# Reading the interface of a minibinder for a NUMOD-like domain protein

Our starting design is a helical minibinder of 67 residues that lays its first and third helices against its target, a DNA endonuclease I-HmuI-like NUMOD-like domain-containing protein from Gammaproteobacteria.

Target sequence: MSLIQQIAEWVHARSGGAISAEVAAEFSLTVSKASIAMGQILKETRFTARTEHFCLVGDNGKGRHTRRLYVDVVKPPQWRKTPVIGTAGDQVVRFPSITEAETQGGFVRVSITRCLAGQQKKHGGYSWQIDTTKGSTSCTAITTP

Starting design: SLPEYEEATYLLIRFLDGDKKADEELAQFLKDNRKILKKGKSEKWYNTVSSIVIEYGSDEAYFILNQ

Predicted structure:
């Protein structure tokens, strides 16, 4: 996940947004680099972002123009691995990616992909779908009552 | 299966595993082959894969596919 995406998600999670100093502290950046990243977030169409401008009194008593970034909408990053879920009656298997379904679960990536695309009904005894469940995805079988 | 399906399957594998370039490549493939694939037996496949790209892909992939 890119640094820009990470910053945008972090700012989005904050109710009060962030100024460049807060971004810099959180991501171990200089204030200058944090300000540049905030500007990039404002330019990218995958984010709905805005700034509020205000003036702070500096150490010398002069007003300093500053901005607070708010990120209202973050589209999920397109380069994240897409988690998958296999179901067989009450049996459920979950993997954070089709690669892990292969390496950890012994399934075939091509066959899972064909199931997801509707070319194949089942693979390995499971029906496969993209896992839209929020929260942690683990490589475990989950039995539902 | 058709050679078009095999190429699309590999692009979809790369896409699902988070390959940034596969996103736009898959969208372009779907656009370029729409007339051939969005009919007959391949229509369900085409609609399913297009929905995956729209929902999980980039804005650039969305715009390519909807041109």
């Amino acid at each position: 996940m890119s640094l820009i995406q990470q910053i945008a998600e972090w700012v989005h999670a904050r109710s009060g947004g962030a100024i460049s100093a807060e971004v810099a502290a959180e991501f171990s950046l200089t204030v200058s680099k944090a300000s540049i990243a905030m500007g990039q977030i404002l330019k990218e169409t995958r984010f709905t972002a805005r700034t509020e401008h205000f003036c702070l009194v500096g150490d010398n008593g002069k007003g300093r123009h500053t901005r607070r970034l708010y990120v209202d909408v973050v589209k999920p990053p397109q380069w994240r691995k897409t988690p998958v879920i296999g179901t067989a009656g009450d049996q459920v298997v979950r993997f954070p990616s089709i690669t892990e379904a292969e390496t950890q679960g012994g399934f075939v990536r091509v066959s899972i992909t064909r199931c997801l695309a509707g070319q194949q009904k089942k693979h390995g005894g499971y029906s496969w779908q993209i896992d839209t469940t929020k929260g942690s995805t683990s490589c475990t079988a989950i039995t539902t009552p | 299966s058709l050679p078009e399906y095999e190429e699309a399957t590999y692009l979809l594998i790369r896409f699902l595993d988070g390959d940034k370039k596969a996103d736009e490549e898959l969208a372009q493939f779907l656009k370029d082959n729409r007339k051939i694939l969005k009919k007959g037996k391949s229509e369900k496949w085409y609609n399913t894969v297009s929905s995956i790209v729209i929902e999980y892909g980039s804005d650039e992939a969305y715009f390519i596919l909807n041109q």

Binder helix 1 lies across target T82, I98, V110 and T113, while helix 3 rests on target A117, Q119 and I130. All structures and binding outcomes here are computational estimates, and none has been measured. Each trial mutates the parent, meaning the best design so far.

## 1. I52F

How does binding shift, if at all, with I52F? It is predicted to shift downward. In helix 3, I52 rests against target I130, but with phenylalanine the binder cannot be placed reliably. Both side chains are hydrophobic, so the ring's size or shape is probably at fault.

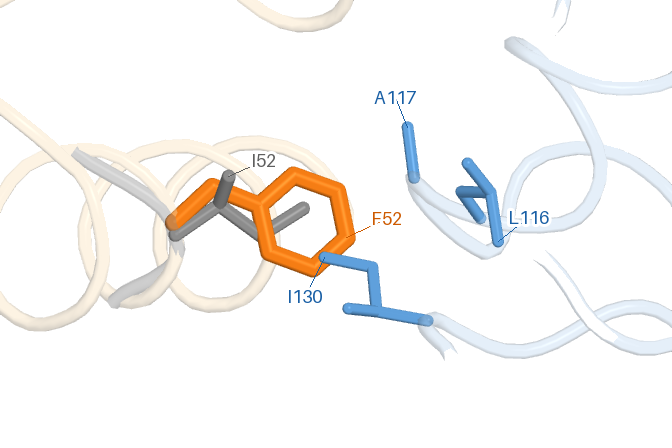
I52F overlaid on the parent's pose, with the old side chain gray, the new one orange, and target L116, A117 and I130 blue. In every panel, a dashed line is a polar contact in that particular model; a bond that most other predictions lack is treated as absent in the text.

## 2. L16V

Does L16V compromise recognition of the target? Yes, predicted recognition suffers badly. L16 in helix 1 nestles among target T82, I98 and L116, and its backbone hydrogen-bonds to that of T82. The variant has no dependable pose, perhaps because the shorter valine cannot fill this hydrophobic site.

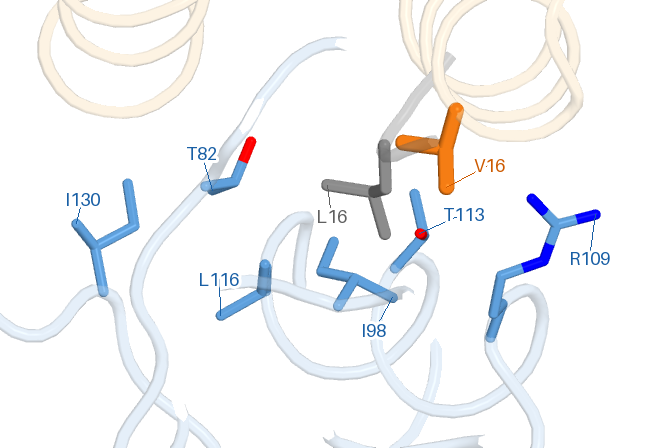
L16V among target T82, I98, T113 and L116.

## 3. G18F

After G18F, does the binder attach better than before? No, it is expected to attach far less well. The loop residue G18 only grazes target W79, R80 and K81, yet its replacement leaves the docking uncertain. The loop may need glycine's backbone freedom, or lack room for a ring.

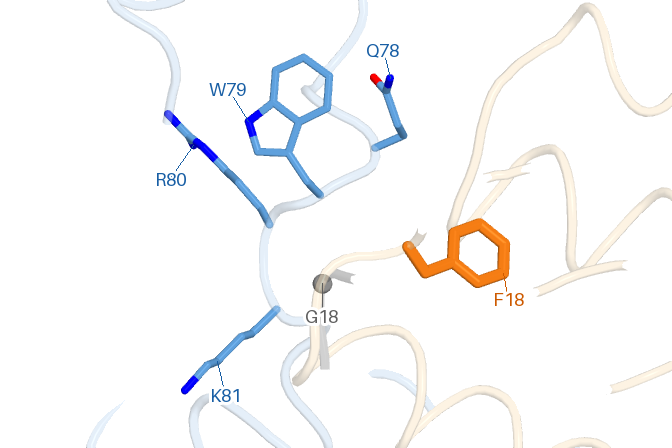
G18F overlaid on the parent's pose, beside target W79, R80 and K81.

## 4. D17Y

Would D17Y be a gain or a loss for binding? A large predicted loss. D17 in helix 1 touches target I98, hydrogen-bonds to the backbone and side chain of T99, and forms a salt bridge with R109. Bulky, neutral tyrosine is unlikely to reproduce that network, and no credible pose emerges.

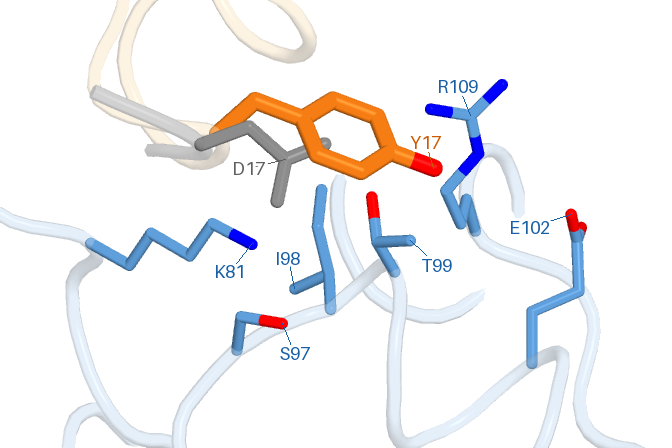
D17Y overlaid on the parent's pose, near target I98, T99 and R109.

## 5. D17H

Is binding diminished in the D17H variant? Yes, computed binding falls sharply, and the binder's placement becomes unclear. Histidine can form hydrogen bonds, but it has no negative charge to offer target R109, so polarity alone appears insufficient here.

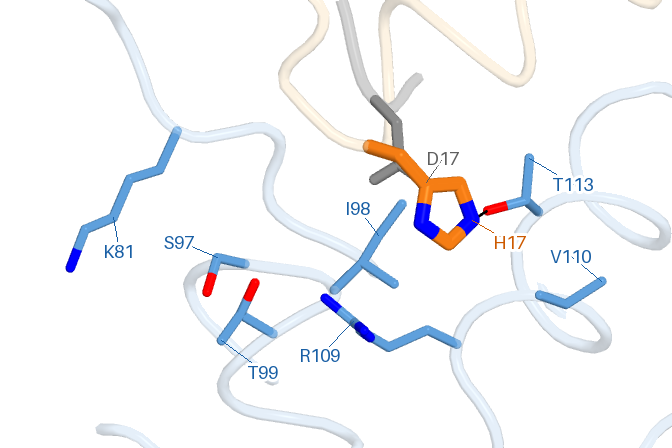
D17H with target I98, T99 and R109.

## 6. I52D

Which way does binding move with I52D? Steeply downward, in the prediction. A carboxylate replaces the hydrocarbon that met target I130, and no reliable pose remains. Stripping water from a charge beside a nonpolar partner is costly, which may be why this fares even worse than phenylalanine.

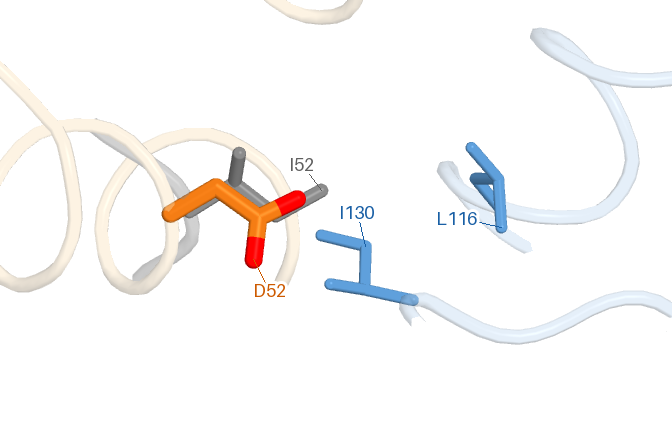
I52D overlaid on the parent's pose, near target L116 and I130.

## 7. D17L

Does D17L impair recognition? Yes, modelled recognition is severely impaired, with no trustworthy docking. Leucine branches much like aspartate, but its side chain can neither hydrogen-bond to target T99 nor pair with R109. Together with tyrosine and histidine, it suggests that this position needs a compact carboxylate.

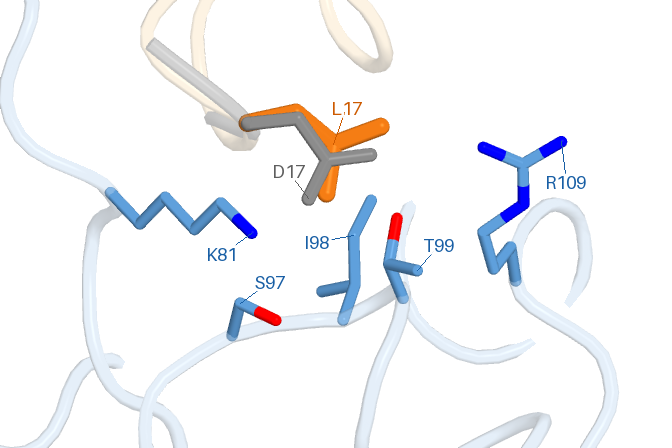
D17L overlaid on the parent's pose, beside target I98, T99 and R109.

## 8. W45S

Does the binder hold on better after W45S? No, its predicted hold is much weaker. W45 in helix 3 covers target A117 and Q119 and hydrogen-bonds to the latter. Serine is probably too small to supply that cover, and the variant finds no convincing position.

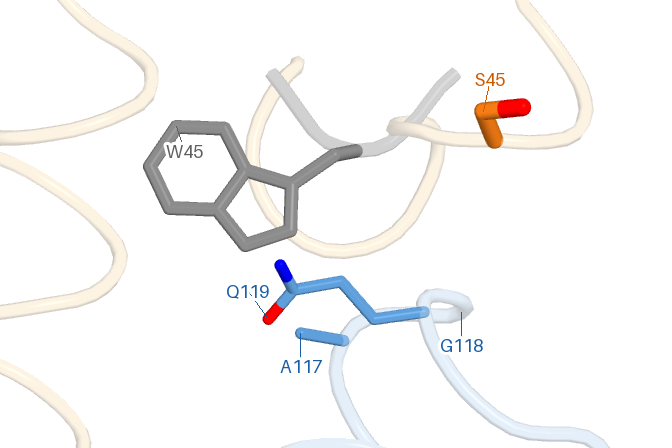
W45S overlaid on the parent's pose, with target A117, G118 and Q119.

## 9. Y5F

Is Y5F a gain or a loss? Neither: computed binding is about the same, and the parent stays. Either ring at this helix 1 position merely brushes target Q119, so the hydroxyl seems dispensable. A salt bridge appears between binder D59 and target R46, without evident benefit.

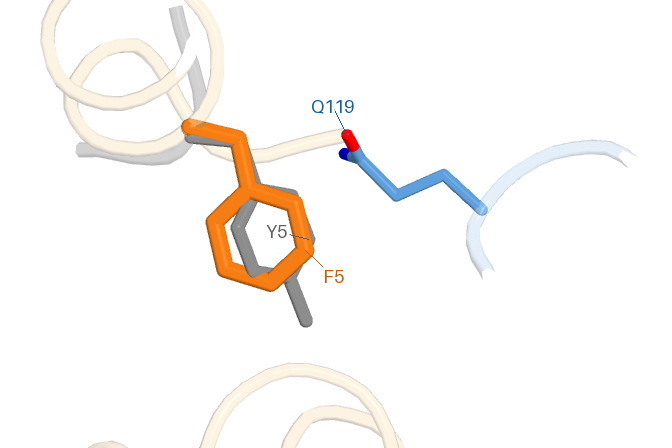
Y5F near target Q119, with the parent overlaid on the new pose.

## 10. T9I

Does T9I diminish binding? No, predicted binding is enhanced, and this variant becomes the parent. T9 in helix 1 only skims target V110, T113 and Q119, whereas I9 settles against T113, R114 and Q119. The larger, nonpolar side chain plausibly reaches the carbon portions of these polar residues, which also make useful packing surfaces.

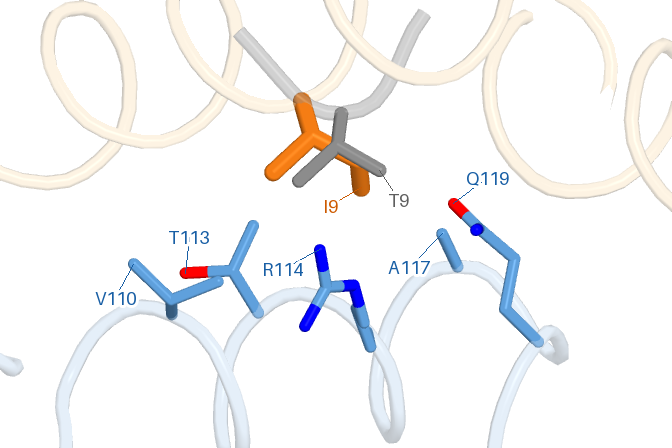
T9I among target V110, T113, R114 and Q119.

## 11. I13M

How does binding respond to I13M? It shifts upward in the prediction, so M13 joins I9 in the parent. In helix 1, methionine keeps isoleucine's contacts with target I98, V110 and T113 and adds R109, while binder Y10 now meets V110. A longer, more flexible chain may follow this surface more closely.

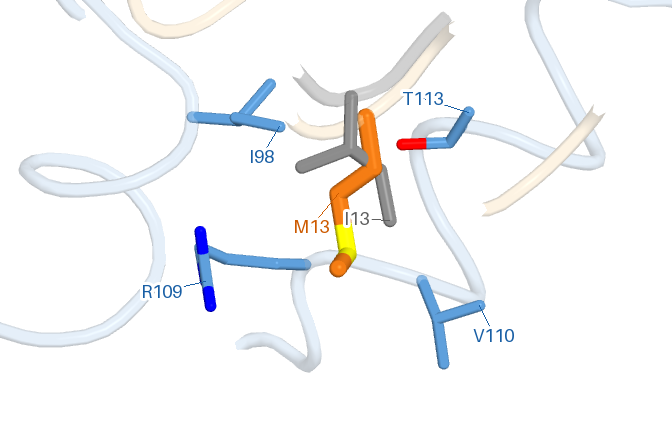
I13M with target I98, R109, V110 and T113.

## 12. L16I

Is recognition compromised by L16I? Yes, it is expected to suffer greatly. The parent's L16 fits against target T82, I98, T113 and L116, but its isomer yields no secure pose. Isoleucine and valine both branch next to the backbone, so their shared result suggests that leucine's shape matters beyond its size.

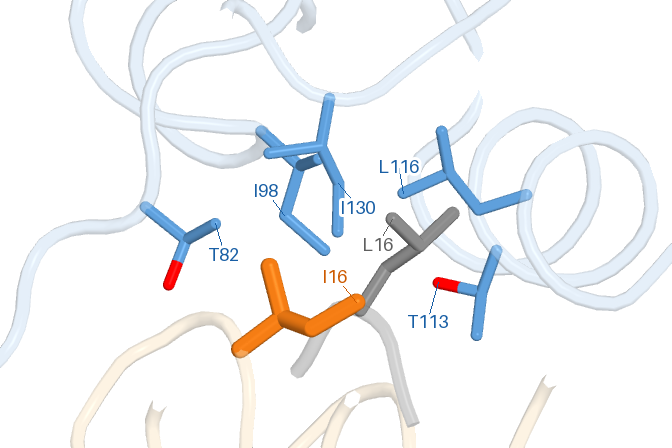
L16I among target T82, I98, T113 and L116.

## 13. V49W

With V49W, does the binder attach better? No, it is predicted to attach less well. Either residue touches target A117 from helix 3, but the pose moves, presumably to accommodate tryptophan. Binder K20, D23 and S58 gain contact with target W79, while I9 leaves target T113, T48 leaves A117, and W45 loses its hydrogen bond to Q119.

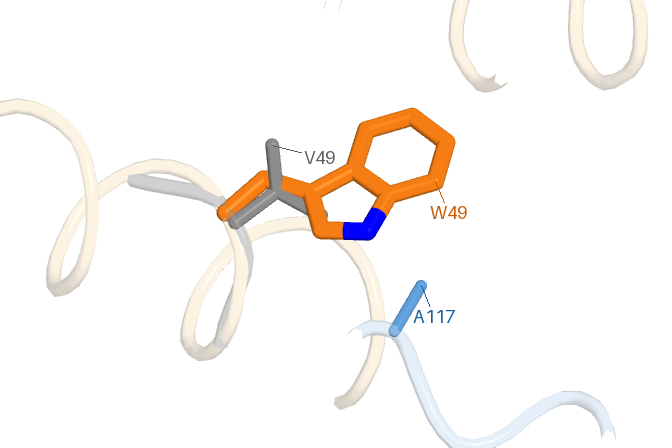
V49W beside target A117, with the parent overlaid on the new pose.

## 14. L12V

Would L12V bring a gain or a loss? A heavy computed loss. Valine still meets target T113 from helix 1, as leucine does. Binder E6 loses its salt bridge to target R114, although D23 and Y56 gain polar links to target R80 and D59 reaches target I4. These exchanges do not readily explain so large a drop.

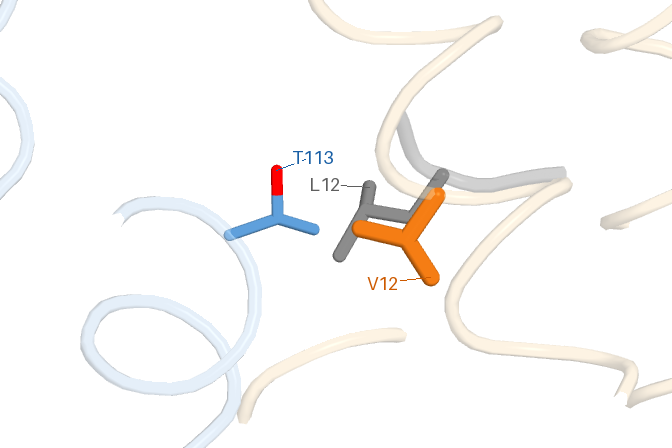
L12V beside target T113, with the parent overlaid on the new pose.

## 15. L12H

Is binding reduced in the L12H variant? Yes, drastically, by prediction. Leucine leans on target T113, whereas histidine leaves the complex without a well-defined arrangement. Since both a polar ring and a shorter hydrocarbon fare poorly, the site seems to favor leucine's combination of reach and nonpolar character.

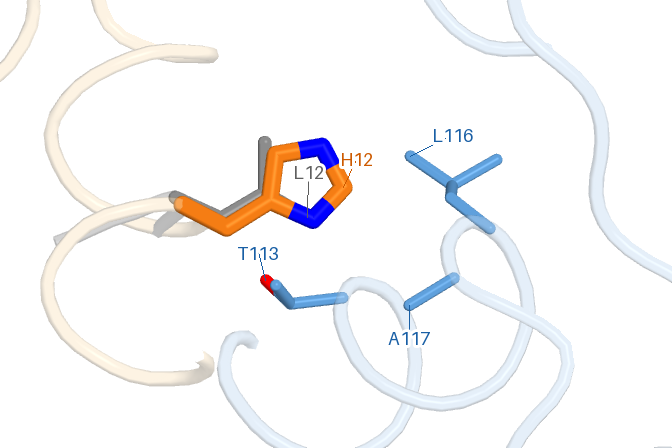
L12H overlaid on the parent's pose, near target T113, L116 and A117.

## 16. G57Y

Does binding shift with G57Y? Modelled binding shifts downward. The loop residue G57 has no consistent target partner in the parent, and tyrosine only grazes target R80. The binder repositions, with L16 gaining a backbone hydrogen bond to target T82 and M13 losing target I98. Glycine may suit the turn after helix 3 better.

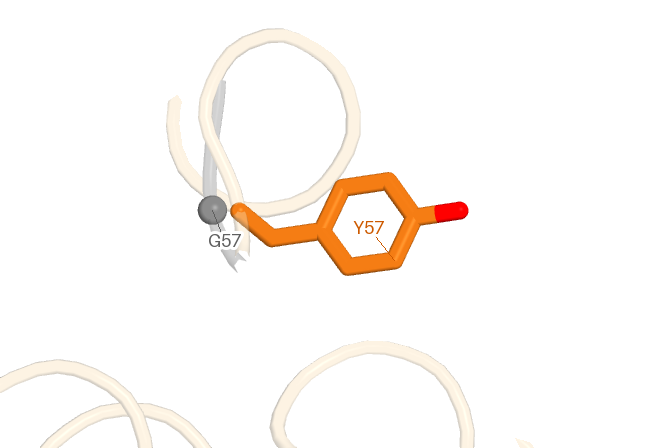
G57Y with the parent overlaid on the new pose and no target residue close enough to draw.

## 17. W45F

Does W45F compromise recognition? No, predicted recognition improves, and the mutation is kept. Phenylalanine stays on target A117 but gives up the packing and hydrogen bond with Q119. Binder K20 gains target W79, while I9 and Y10 lose target Q119 and V110, respectively. The contacts do not clearly explain the improvement, but the contrast with serine suggests that a ring over A117 matters more than the hydrogen bond.

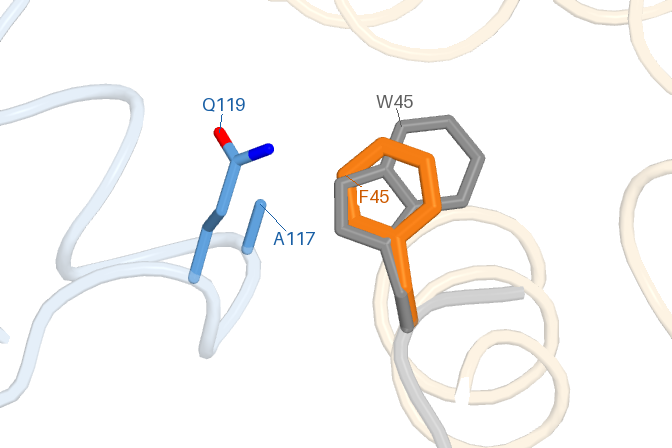
W45F near target A117 and Q119, with the parent overlaid on the new pose.

## What does this target want from a binder?

The best design in the series carries T9I, I13M and W45F. It has a confidently modelled interface and is predicted to bind far better than the start.

Final design: SLPEYEEAIYLLMRFLDGDKKADEELAQFLKDNRKILKKGKSEKFYNTVSSIVIEYGSDEAYFILNQ

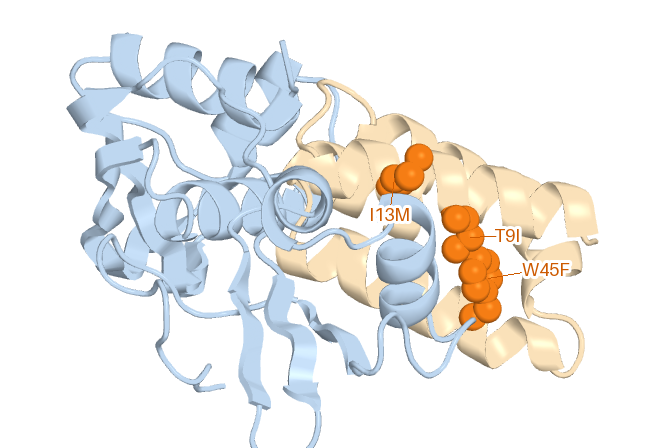
The final complex, with the target pale blue, the binder pale orange and the side chains that differ from the start as orange spheres.

On binder helix 1, the predictions favor a closely fitted hydrophobic face: isoleucine at 9 against target T113 and R114, leucine at 12 against T113, methionine at 13 reaching I98, R109, V110 and T113, and leucine at 16 among T82, I98 and L116. Acidic residues flank this face. Binder D17 engages target T99 and R109, and binder E6, never itself varied, pairs with target R114.

On helix 3, they favor moderately sized nonpolar side chains: phenylalanine at 45 and valine at 49 over target A117, and isoleucine at 52 against target I130.

They argue against losing the carboxylate at 17, branching next to the backbone at 12 or 16, histidine at 12, serine at 45 and a negative charge at 52. Aromatic rings are likewise disfavored at 49 and 52, and in place of the loop glycines at 18 and 57.